The binder covers a patch of a bacterial CBS domain-containing protein made up of an exposed strand edge, the loops at either end of it and the face of a neighbouring helix. The binder is a 64-residue minibinder. Every structure and binding outcome here is a computed prediction, and none comes from an assay.

Target: MPDSIIRSVLREVEPLGADELIGTAARTVIEAGLPALPAVDADGTFAGIFGEREFMAALFPAYMGELGSAAMVRRSIDDAIERRESCRSEPIRKYLTTDHVLVTDEYSDTQLAEIFLHHRVLVVPIATAGRVHAVVTRGDFYAALVDRLDSAGGGGARDD

Starting binder: MTAEELIALGKRELKPQLSDSSVIVAARLLKPDENKPGYYRFQAVVKNKETGYTYEVFEKVKRQ

This is the structural model for those sequences.
């Protein structure tokens, strides 16, 4: 294949297990330096996405619904956390974002650009032969596009 | 609702999220998510007619 943006920004990852505990999974996402990771079932099938948003939803399931209530006006964020302290021992499965995209086997820079333009996703998981093994992040893809644009514009400013 | 009606609804919900050059070339229902009652899940294969590339989209749609 010709030079591709995806090859330069592809991140090989170990997907999360969909039955991993929230505490472990959240730490793994932090250590990966990514906004989210793909999660898979025991057989390797794509199960969804777990990351920053999903963790917030698991930790504070009543928080967004209580923002306008009198009960929430009197509570601190530490009280909300204490009520949900046990969530770190819950599996991530029911908190996964399952509305998502998955790219399999053949892909291209223009396909990824199309996906990022039309789907509100921060990461695009990549599967090869049915196995999720990598992601492309919107941020990395964007940075690479900016670099390509700068190179094209540099031709107009000739700095031999 | 029948399986065919659920798939048609899912395609209708997905289509506004796609580019003008894209078509849904396959779709199927997925196993229900016991943690999300009132919804069904479906998977679609989306093809860009101008480039020929495809990708999969997974959607949870409210039953109606």
């Amino acid at each position: 294949m010709p030079d591709s943006i995806i090859r330069s920004v592809l991140r090989e990852v170990e997907p999360l297990g969909a039955d991993e505990l929230i505490g472990t999974a959240a730490r793994t996402v932090i250590e990966a330096g990514l906004p989210a990771l793909p999660a898979v079932d025991a057989d390797g099938t794509f199960a969804g996405i777990f990351g920053e948003r999903e963790f917030m939803a698991a930790l504070f399931p009543a928080y967004m619904g209580e923002l306008g209530s009198a009960a929430m006006v009197r509570r601190s964020i530490d009280d909300a956390i204490e009520r949900r302290e046990s969530c770190r021992s819950e599996p991530i499965r029911k908190y996964l974002t399952t509305d998502h995209v998955l790219v399999t086997d053949e892909y291209s820079d223009t396909q990824l650009a199309e996906i990022f333009l039309h789907h509100r996703v921060l990461v695009v998981p990549i599967a090869t032969a049915g196995r999720v093994h990598a992601v492309v992040t919107r941020g990395d893809f964007y940075a690479a596009l900016v670099d390509r644009l700068d190179s094209a514009g540099g031709g107009g400013a000739r700095d031999d | 609702m029948t399986a065919e009606e659920l798939i048609a609804l899912g395609k209708r919900e997905l289509k506004p999220q796609l580019s003008d050059s894209s078509v849904i070339v396959a779709a199927r229902l997925l196993k229900p998510d016991e943690n999300k009652p009132g919804y069904y899940r479906f998977q679609a294969v989306v093809k860009n007619k101008e480039t020929g590339y495809t990708y999969e989209v997974f959607e949870k749609v409210k039953r109606q």

At the start, the binder's third strand runs along the target's strand, with binder E56 and F58 pairing backbone to backbone with target L102 and H100. Binder Y53, Y55, V57 and F58 rest their side chains on the surrounding surface, while binder S19, S22 and N48 hydrogen-bond to target E114. Each design is made from the best so far, called the parent, and compared with it.

Design 1. Once the swap of E to Y at position 56 is in the sequence, predicted affinity is lower. In the parent, this third-strand residue pairs with the backbone of target L102 and lies against its side chain. With tyrosine, the binder cannot be placed reliably. A bulky ring may fit poorly beside the paired strands, but there are no dependable contacts to confirm that.

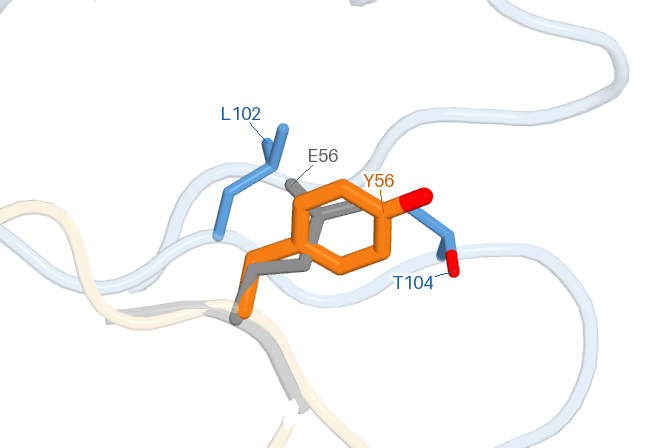
E to Y at binder position 56 near target L102 and T104, with the old side chain gray, the new one orange and target residues blue. Throughout, dashed lines are the polar contacts of just the one model drawn; the text goes by what most predictions agree on, which may be fewer bonds.

Design 2. Note: D to A at position 33 is expected to strengthen the complex. Neither residue makes lasting contact with the target from this binder loop, so the contacts do not explain the gain. An effect on loop shape or overall charge is possible. A33 is carried forward.

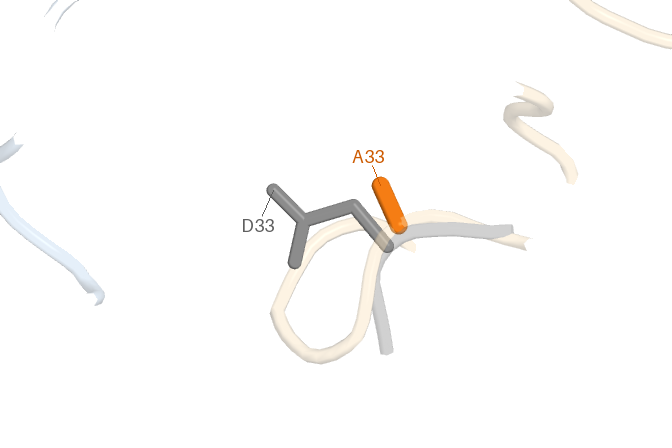
D to A at binder position 33, with no target residue close enough to draw.

Design 3. Taken together, E to L at position 34 and Y to H at position 55 appear to disfavor predicted binding strongly. Binder E34, in a loop, only grazes target R93. Binder Y55, on the third strand, nestles against target V101, V103, I115 and H119 and hydrogen-bonds to H119. The variant has no reliable placement. Histidine is smaller and more polar and would probably fill that largely hydrophobic site less well, though the swaps are not separated.

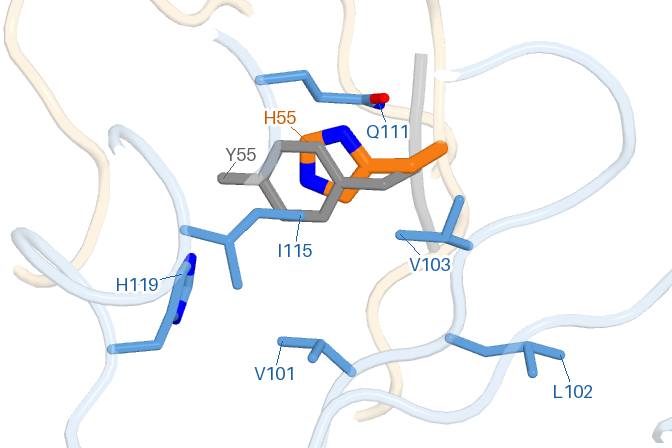
Y to H at binder position 55, laid onto the parent's pose beside target V101, V103, I115 and H119.

Design 4. The variant with L to E at position 14 will presumably bind much more weakly than the parent in the model. Binder L14 sits in the first helix and has no steady contact with the target, yet the predicted docking becomes uncertain without it. Lost contacts cannot account for this. The leucine may support the binder's own fold, a job that a charged side chain does badly.

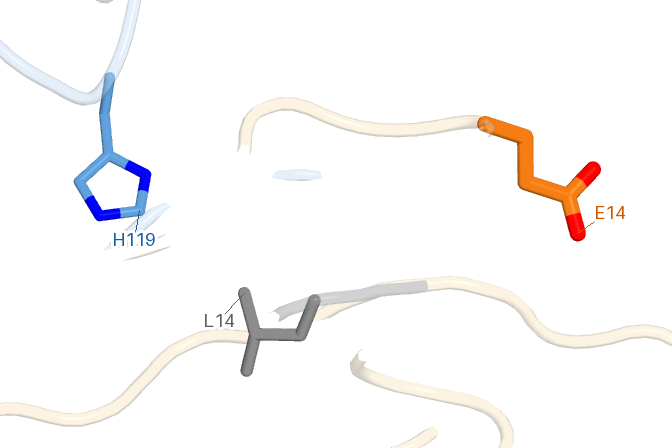
L to E at binder position 14, laid onto the parent's pose near target H119.

Design 5. With F to I at position 58, computed binding strength seems lower than the parent's. Binder F58 lies against target F46 and L102 while its backbone pairs with target H100. The isoleucine variant finds no trustworthy position on the target. Isoleucine is hydrophobic and suits a strand, so the likely shortfall is the reach and flat face of the aromatic ring.

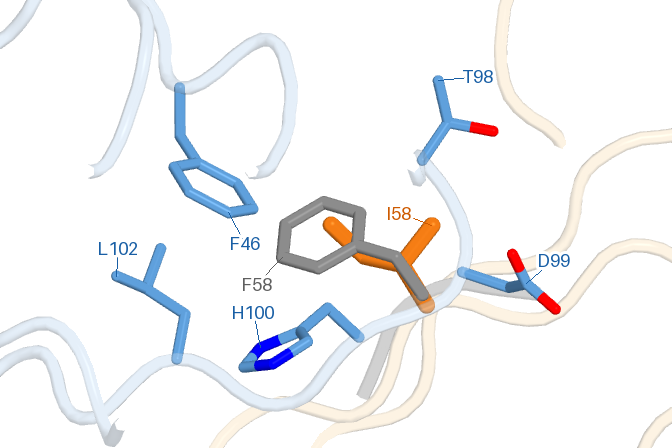
F to I at binder position 58, with target F46, H100 and L102.

Design 6. For the variant with S to V at position 19 and V to S at position 57, predicted affinity falls. In its loop, binder V19 still lies against target E114 and H118 but lacks the hydroxyl that bonded to E114. On the third strand, binder S57 only brushes target H100, V101 and H119, where valine sat firmly against H119. Binder Q17 gains contact and a hydrogen bond with H119, evidently too little to compensate. Either swap could be responsible.

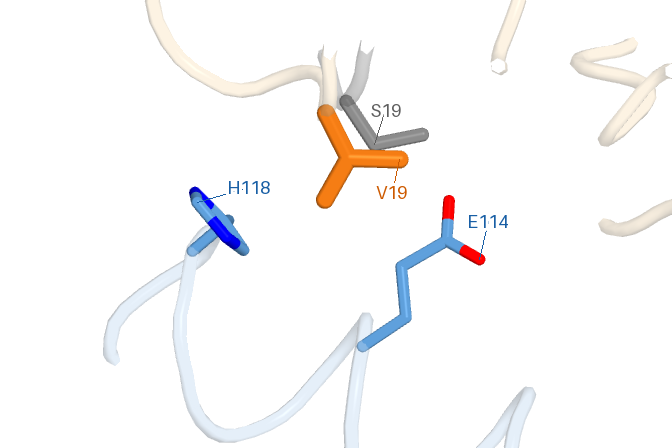
S to V at binder position 19, with target E114 and H118.

Design 7. Once K to H at position 36 and E to R at position 59 are in the sequence, predicted affinity is much higher. Binder E59, on the third strand, placed a negative charge near target D99 and hardly touched it. R59 lies against D99 and hydrogen-bonds to target H119. Binder H36, in a loop, adds only a faint touch on target T98. Relief of charge repulsion and the new bond are a plausible explanation, though this design cannot divide the credit. Both swaps are carried forward.

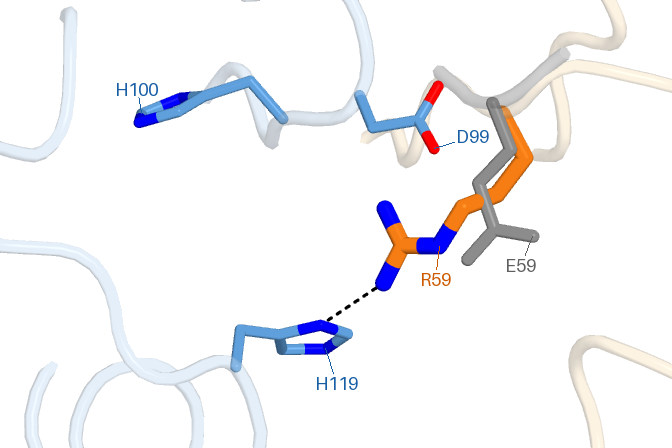
E to R at binder position 59, with target D99, H100 and H119.

Design 8. Note: L to F at position 18 with E to Q at position 56 is expected to weaken the complex greatly. Binder Q56 keeps the backbone pairing and side-chain contact with target L102. Binder L18, in a loop, skimmed target H118 and H119, and F18 skims only H118. These small differences do not explain so large a loss. The ring may crowd the binder's own structure, but neither swap is tested alone.

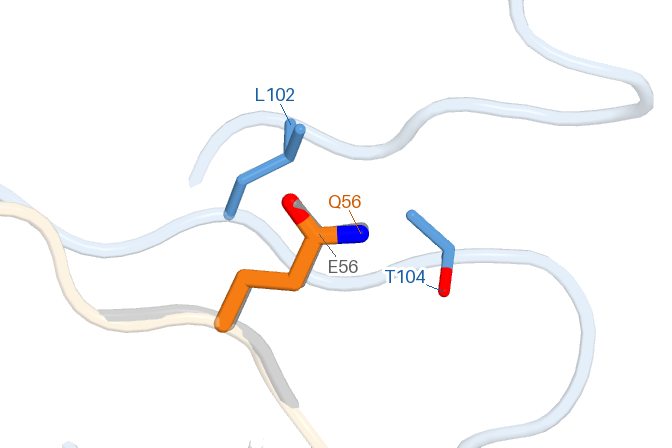
E to Q at binder position 56, with target L102 and T104.

Design 9. Taken on its own, K to R at position 60 appears neutral for predicted binding. Both side chains reach from the binder's third strand to lie against target D99 and form a salt bridge with it. A backbone hydrogen bond to D99 drops out without evident cost, suggesting that either positive residue serves. The parent keeps K60.

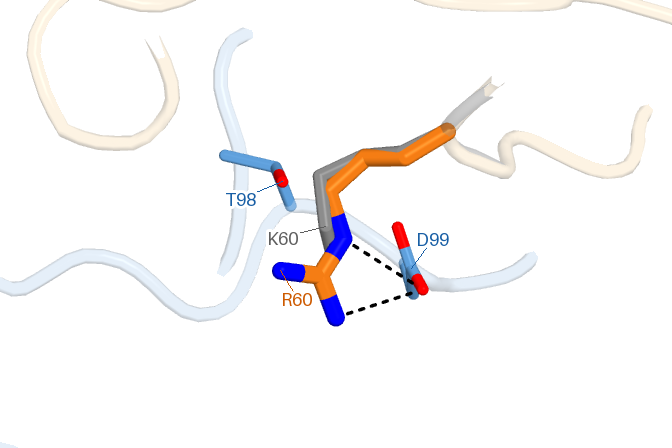
K to R at binder position 60, with target T98 and D99.

Design 10. The variant with E to S at position 56 and K to R at position 60 will presumably be on par with the parent in modelled binding. Binder S56 gives up the side-chain contact with target L102 but keeps the backbone pairing, and binder R60 retains the contacts lysine made with target D99. Since R60 alone is neutral, the backbone seems to be what counts at position 56. The parent is unchanged.

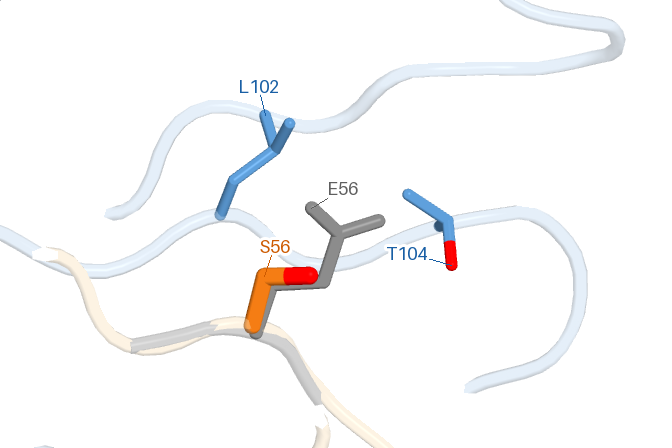
E to S at binder position 56, with target L102 and T104.

Design 11. With E to L at position 56 and R to E at position 59, computed binding strength seems far lower than the parent's. Binder L56 preserves the contacts with target L102 and also reaches target T104. Binder E59 loses the hydrogen bond to target H119 and makes only glancing contact with target D99. The return of an acid beside D99 is the likelier cause, although leucine may share the blame.

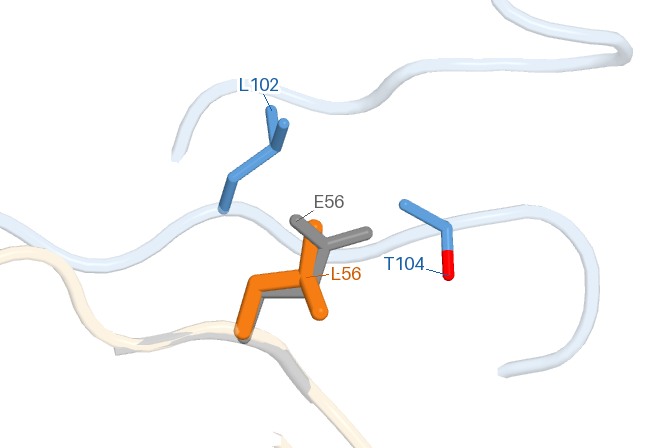
E to L at binder position 56, with target L102 and T104.

Design 12. For the variant with Q to N at position 17 and Y to D at position 55, predicted affinity falls steeply, and the docking is no longer dependable. Binder Q17, in the first helix, had only slight contact with target H118 and H119. Aspartate at binder position 55 would put a short, charged group where the ring covered target V101, V103 and I115. That mismatch probably dominates, but it is not isolated here.

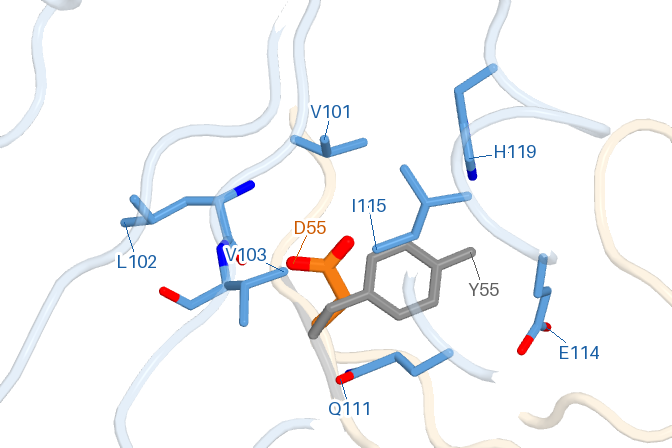
Y to D at binder position 55, laid onto the parent's pose beside target V101, V103, I115 and H119.

Design 13. Once R to Y at position 59 is in the sequence, predicted affinity is lower. Binder Y59 scarcely meets target D99, and the hydrogen bond to target H119 is gone. This single swap shows that the arginine itself contributes. Merely avoiding a negative charge seems insufficient, and a long, positive hydrogen-bond donor appears to suit the space between D99 and H119.

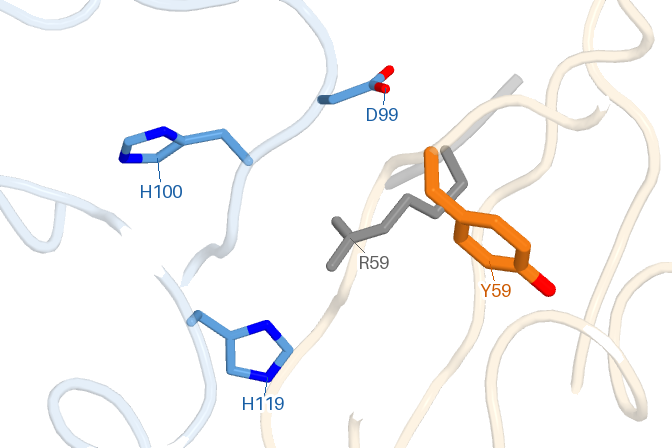
R to Y at binder position 59, with target D99, H100 and H119.

Design 14. Note: K to R at position 60 with K to P at position 62 is expected to strengthen the complex. Binder R60 keeps the salt bridge to target D99 but not the backbone hydrogen bond, and binder N35 loses its bond to the backbone of target K94. Position 62, at the end of the binder's third strand, has no lasting target contact before or after. The contacts therefore do not explain the gain. Because R60 alone is neutral, proline or the combination is the likely source, perhaps by stiffening the strand's end. Both swaps are carried forward.

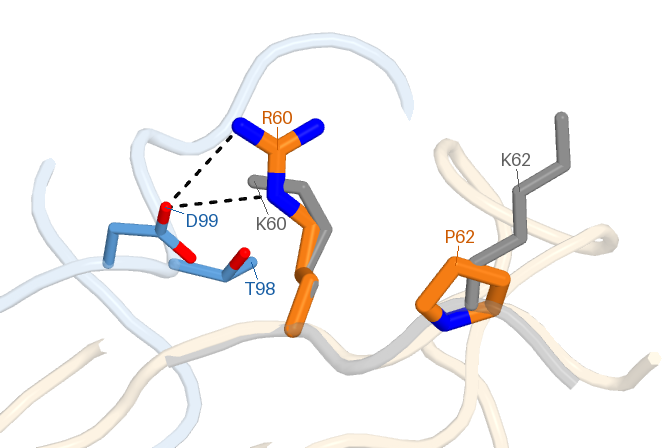
K to R at binder position 60 and K to P at 62, with target T98 and D99.

Design 15. Taken together, R to M at position 41 and R to K at position 60 appear to disfavor predicted binding. From the second strand, binder R41 lightly touched target F46, A47 and T98, whereas M41 settles against T98. Binder K60 keeps the salt bridge to target D99 and regains the backbone bond. No obvious loss of contact explains the drop. The earlier equivalence of lysine and arginine points tentatively to position 41, whose positive charge may be useful near this acidic loop.

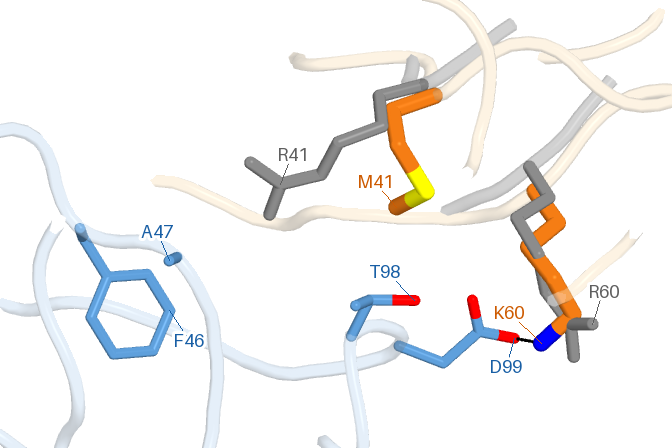
R to K at binder position 60 and R to M at 41, with target F46, A47, T98 and D99.

Design 16. The variant with R to Y at position 60 will presumably bind more weakly than the parent in the model. Binder Y60 still lies against target D99 and hydrogen-bonds to target T98, but cannot form the salt bridge. Binder N35 regains its bond to the backbone of target K94. Meanwhile, binder E34 loses a salt bridge with target R93, and binder F58 and R59 ease away from target L102 and D99, respectively. The positive charge seems to help seat this end of the strand.

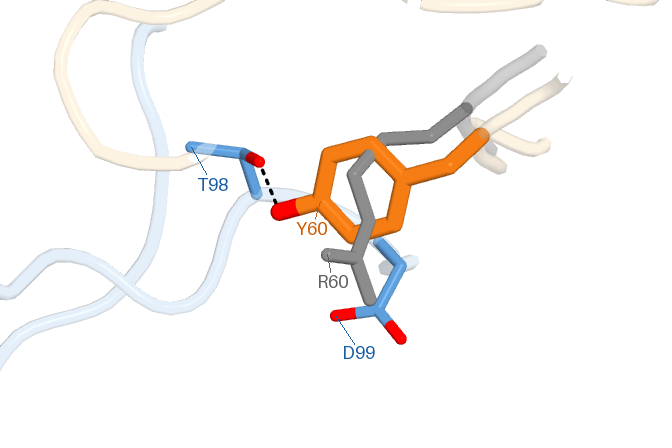
R to Y at binder position 60, with target T98 and D99.

Design 17. With Y to K at position 55, computed binding strength seems far lower than the parent's, and no reliable placement emerges. This swap isolates the tyrosine. Lysine has length, but it offers no ring to cover target V101, V103 and I115, and it brings a charge beside them. The histidine and aspartate variants fit the same inference, that this site needs a large, mostly hydrophobic side chain.

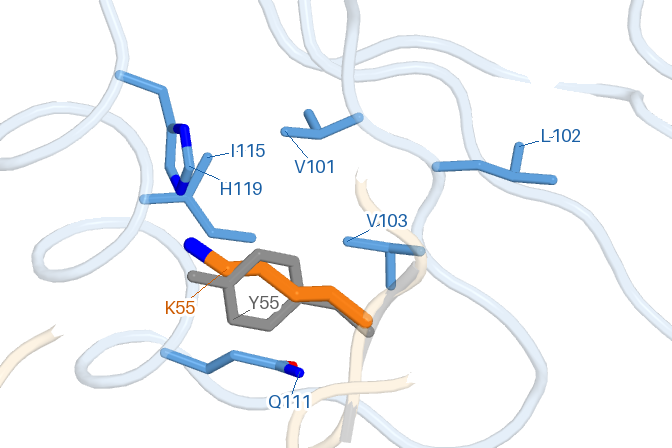
Y to K at binder position 55, laid onto the parent's pose beside target V101, V103, I115 and H119.

Design 18. For the variant with N to R at position 48 and E to K at position 56, predicted affinity falls. On the second strand, binder R48 trades asparagine's hydrogen bond to target E114 for a salt bridge and leans on target T110 and Q111. Binder K56 keeps the contacts with target L102, and binder N35 again bonds to the backbone of target K94. However, binder Y53 slips off target Q111, and binder F58 off L102. The new salt bridge may come at the expense of aromatic packing, though either swap could cause the shift.

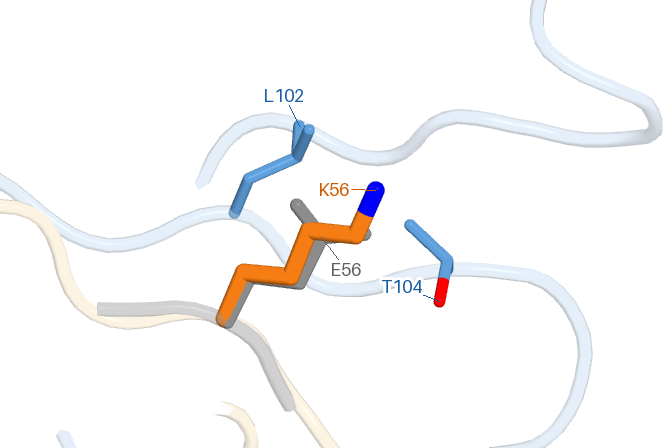
E to K at binder position 56, with target L102 and T104.

The best design overall is design 14. It carries D to A at position 33, K to H at 36, E to R at 59, K to R at 60 and K to P at 62. Its interface is modelled with confidence, and it is predicted to bind much better than the starting binder.

Final binder: MTAEELIALGKRELKPQLSDSSVIVAARLLKPAENHPGYYRFQAVVKNKETGYTYEVFRRVPRQ

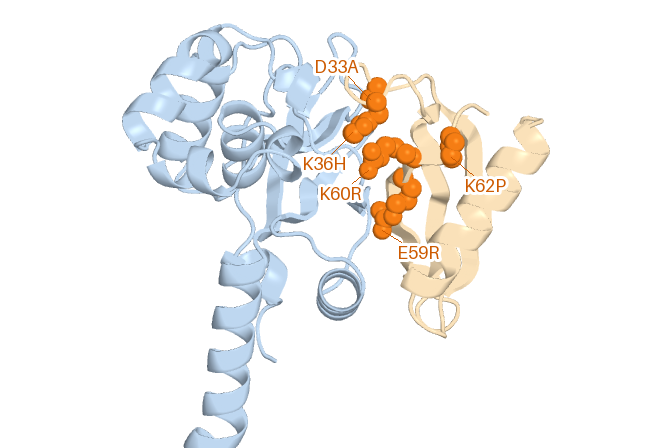
The whole final complex, with the target pale blue, the binder pale orange and the side chains that differ from the start as orange spheres.

For this target, the predictions favor a binder strand that pairs with the backbone of target H100 and L102 and carries aromatic side chains at binder positions 55 and 58. Tyrosine at 55 covers target V101, V103 and I115 and bonds to H119, while phenylalanine at 58 covers target F46 and L102. Binder position 56 seems to work mainly through its backbone, accepting glutamate or serine but not tyrosine. Near target D99, the predictions favor positive charge, with arginine at binder position 59, where it also reaches target H119, and arginine or lysine at 60.

With less direct evidence, they favor keeping the small polar binder residues S19, S22 and N48 around target E114, binder V57 against target H119 and binder Y53 along target E106 to Q111. Away from the interface, binder L14 is worth keeping, and A33 and probably P62 help for reasons the contacts do not reveal. The things to avoid are small or charged replacements for the aromatic residues, an acid facing target D99, tyrosine in place of the neighbouring positive residues and a charge at binder position 14.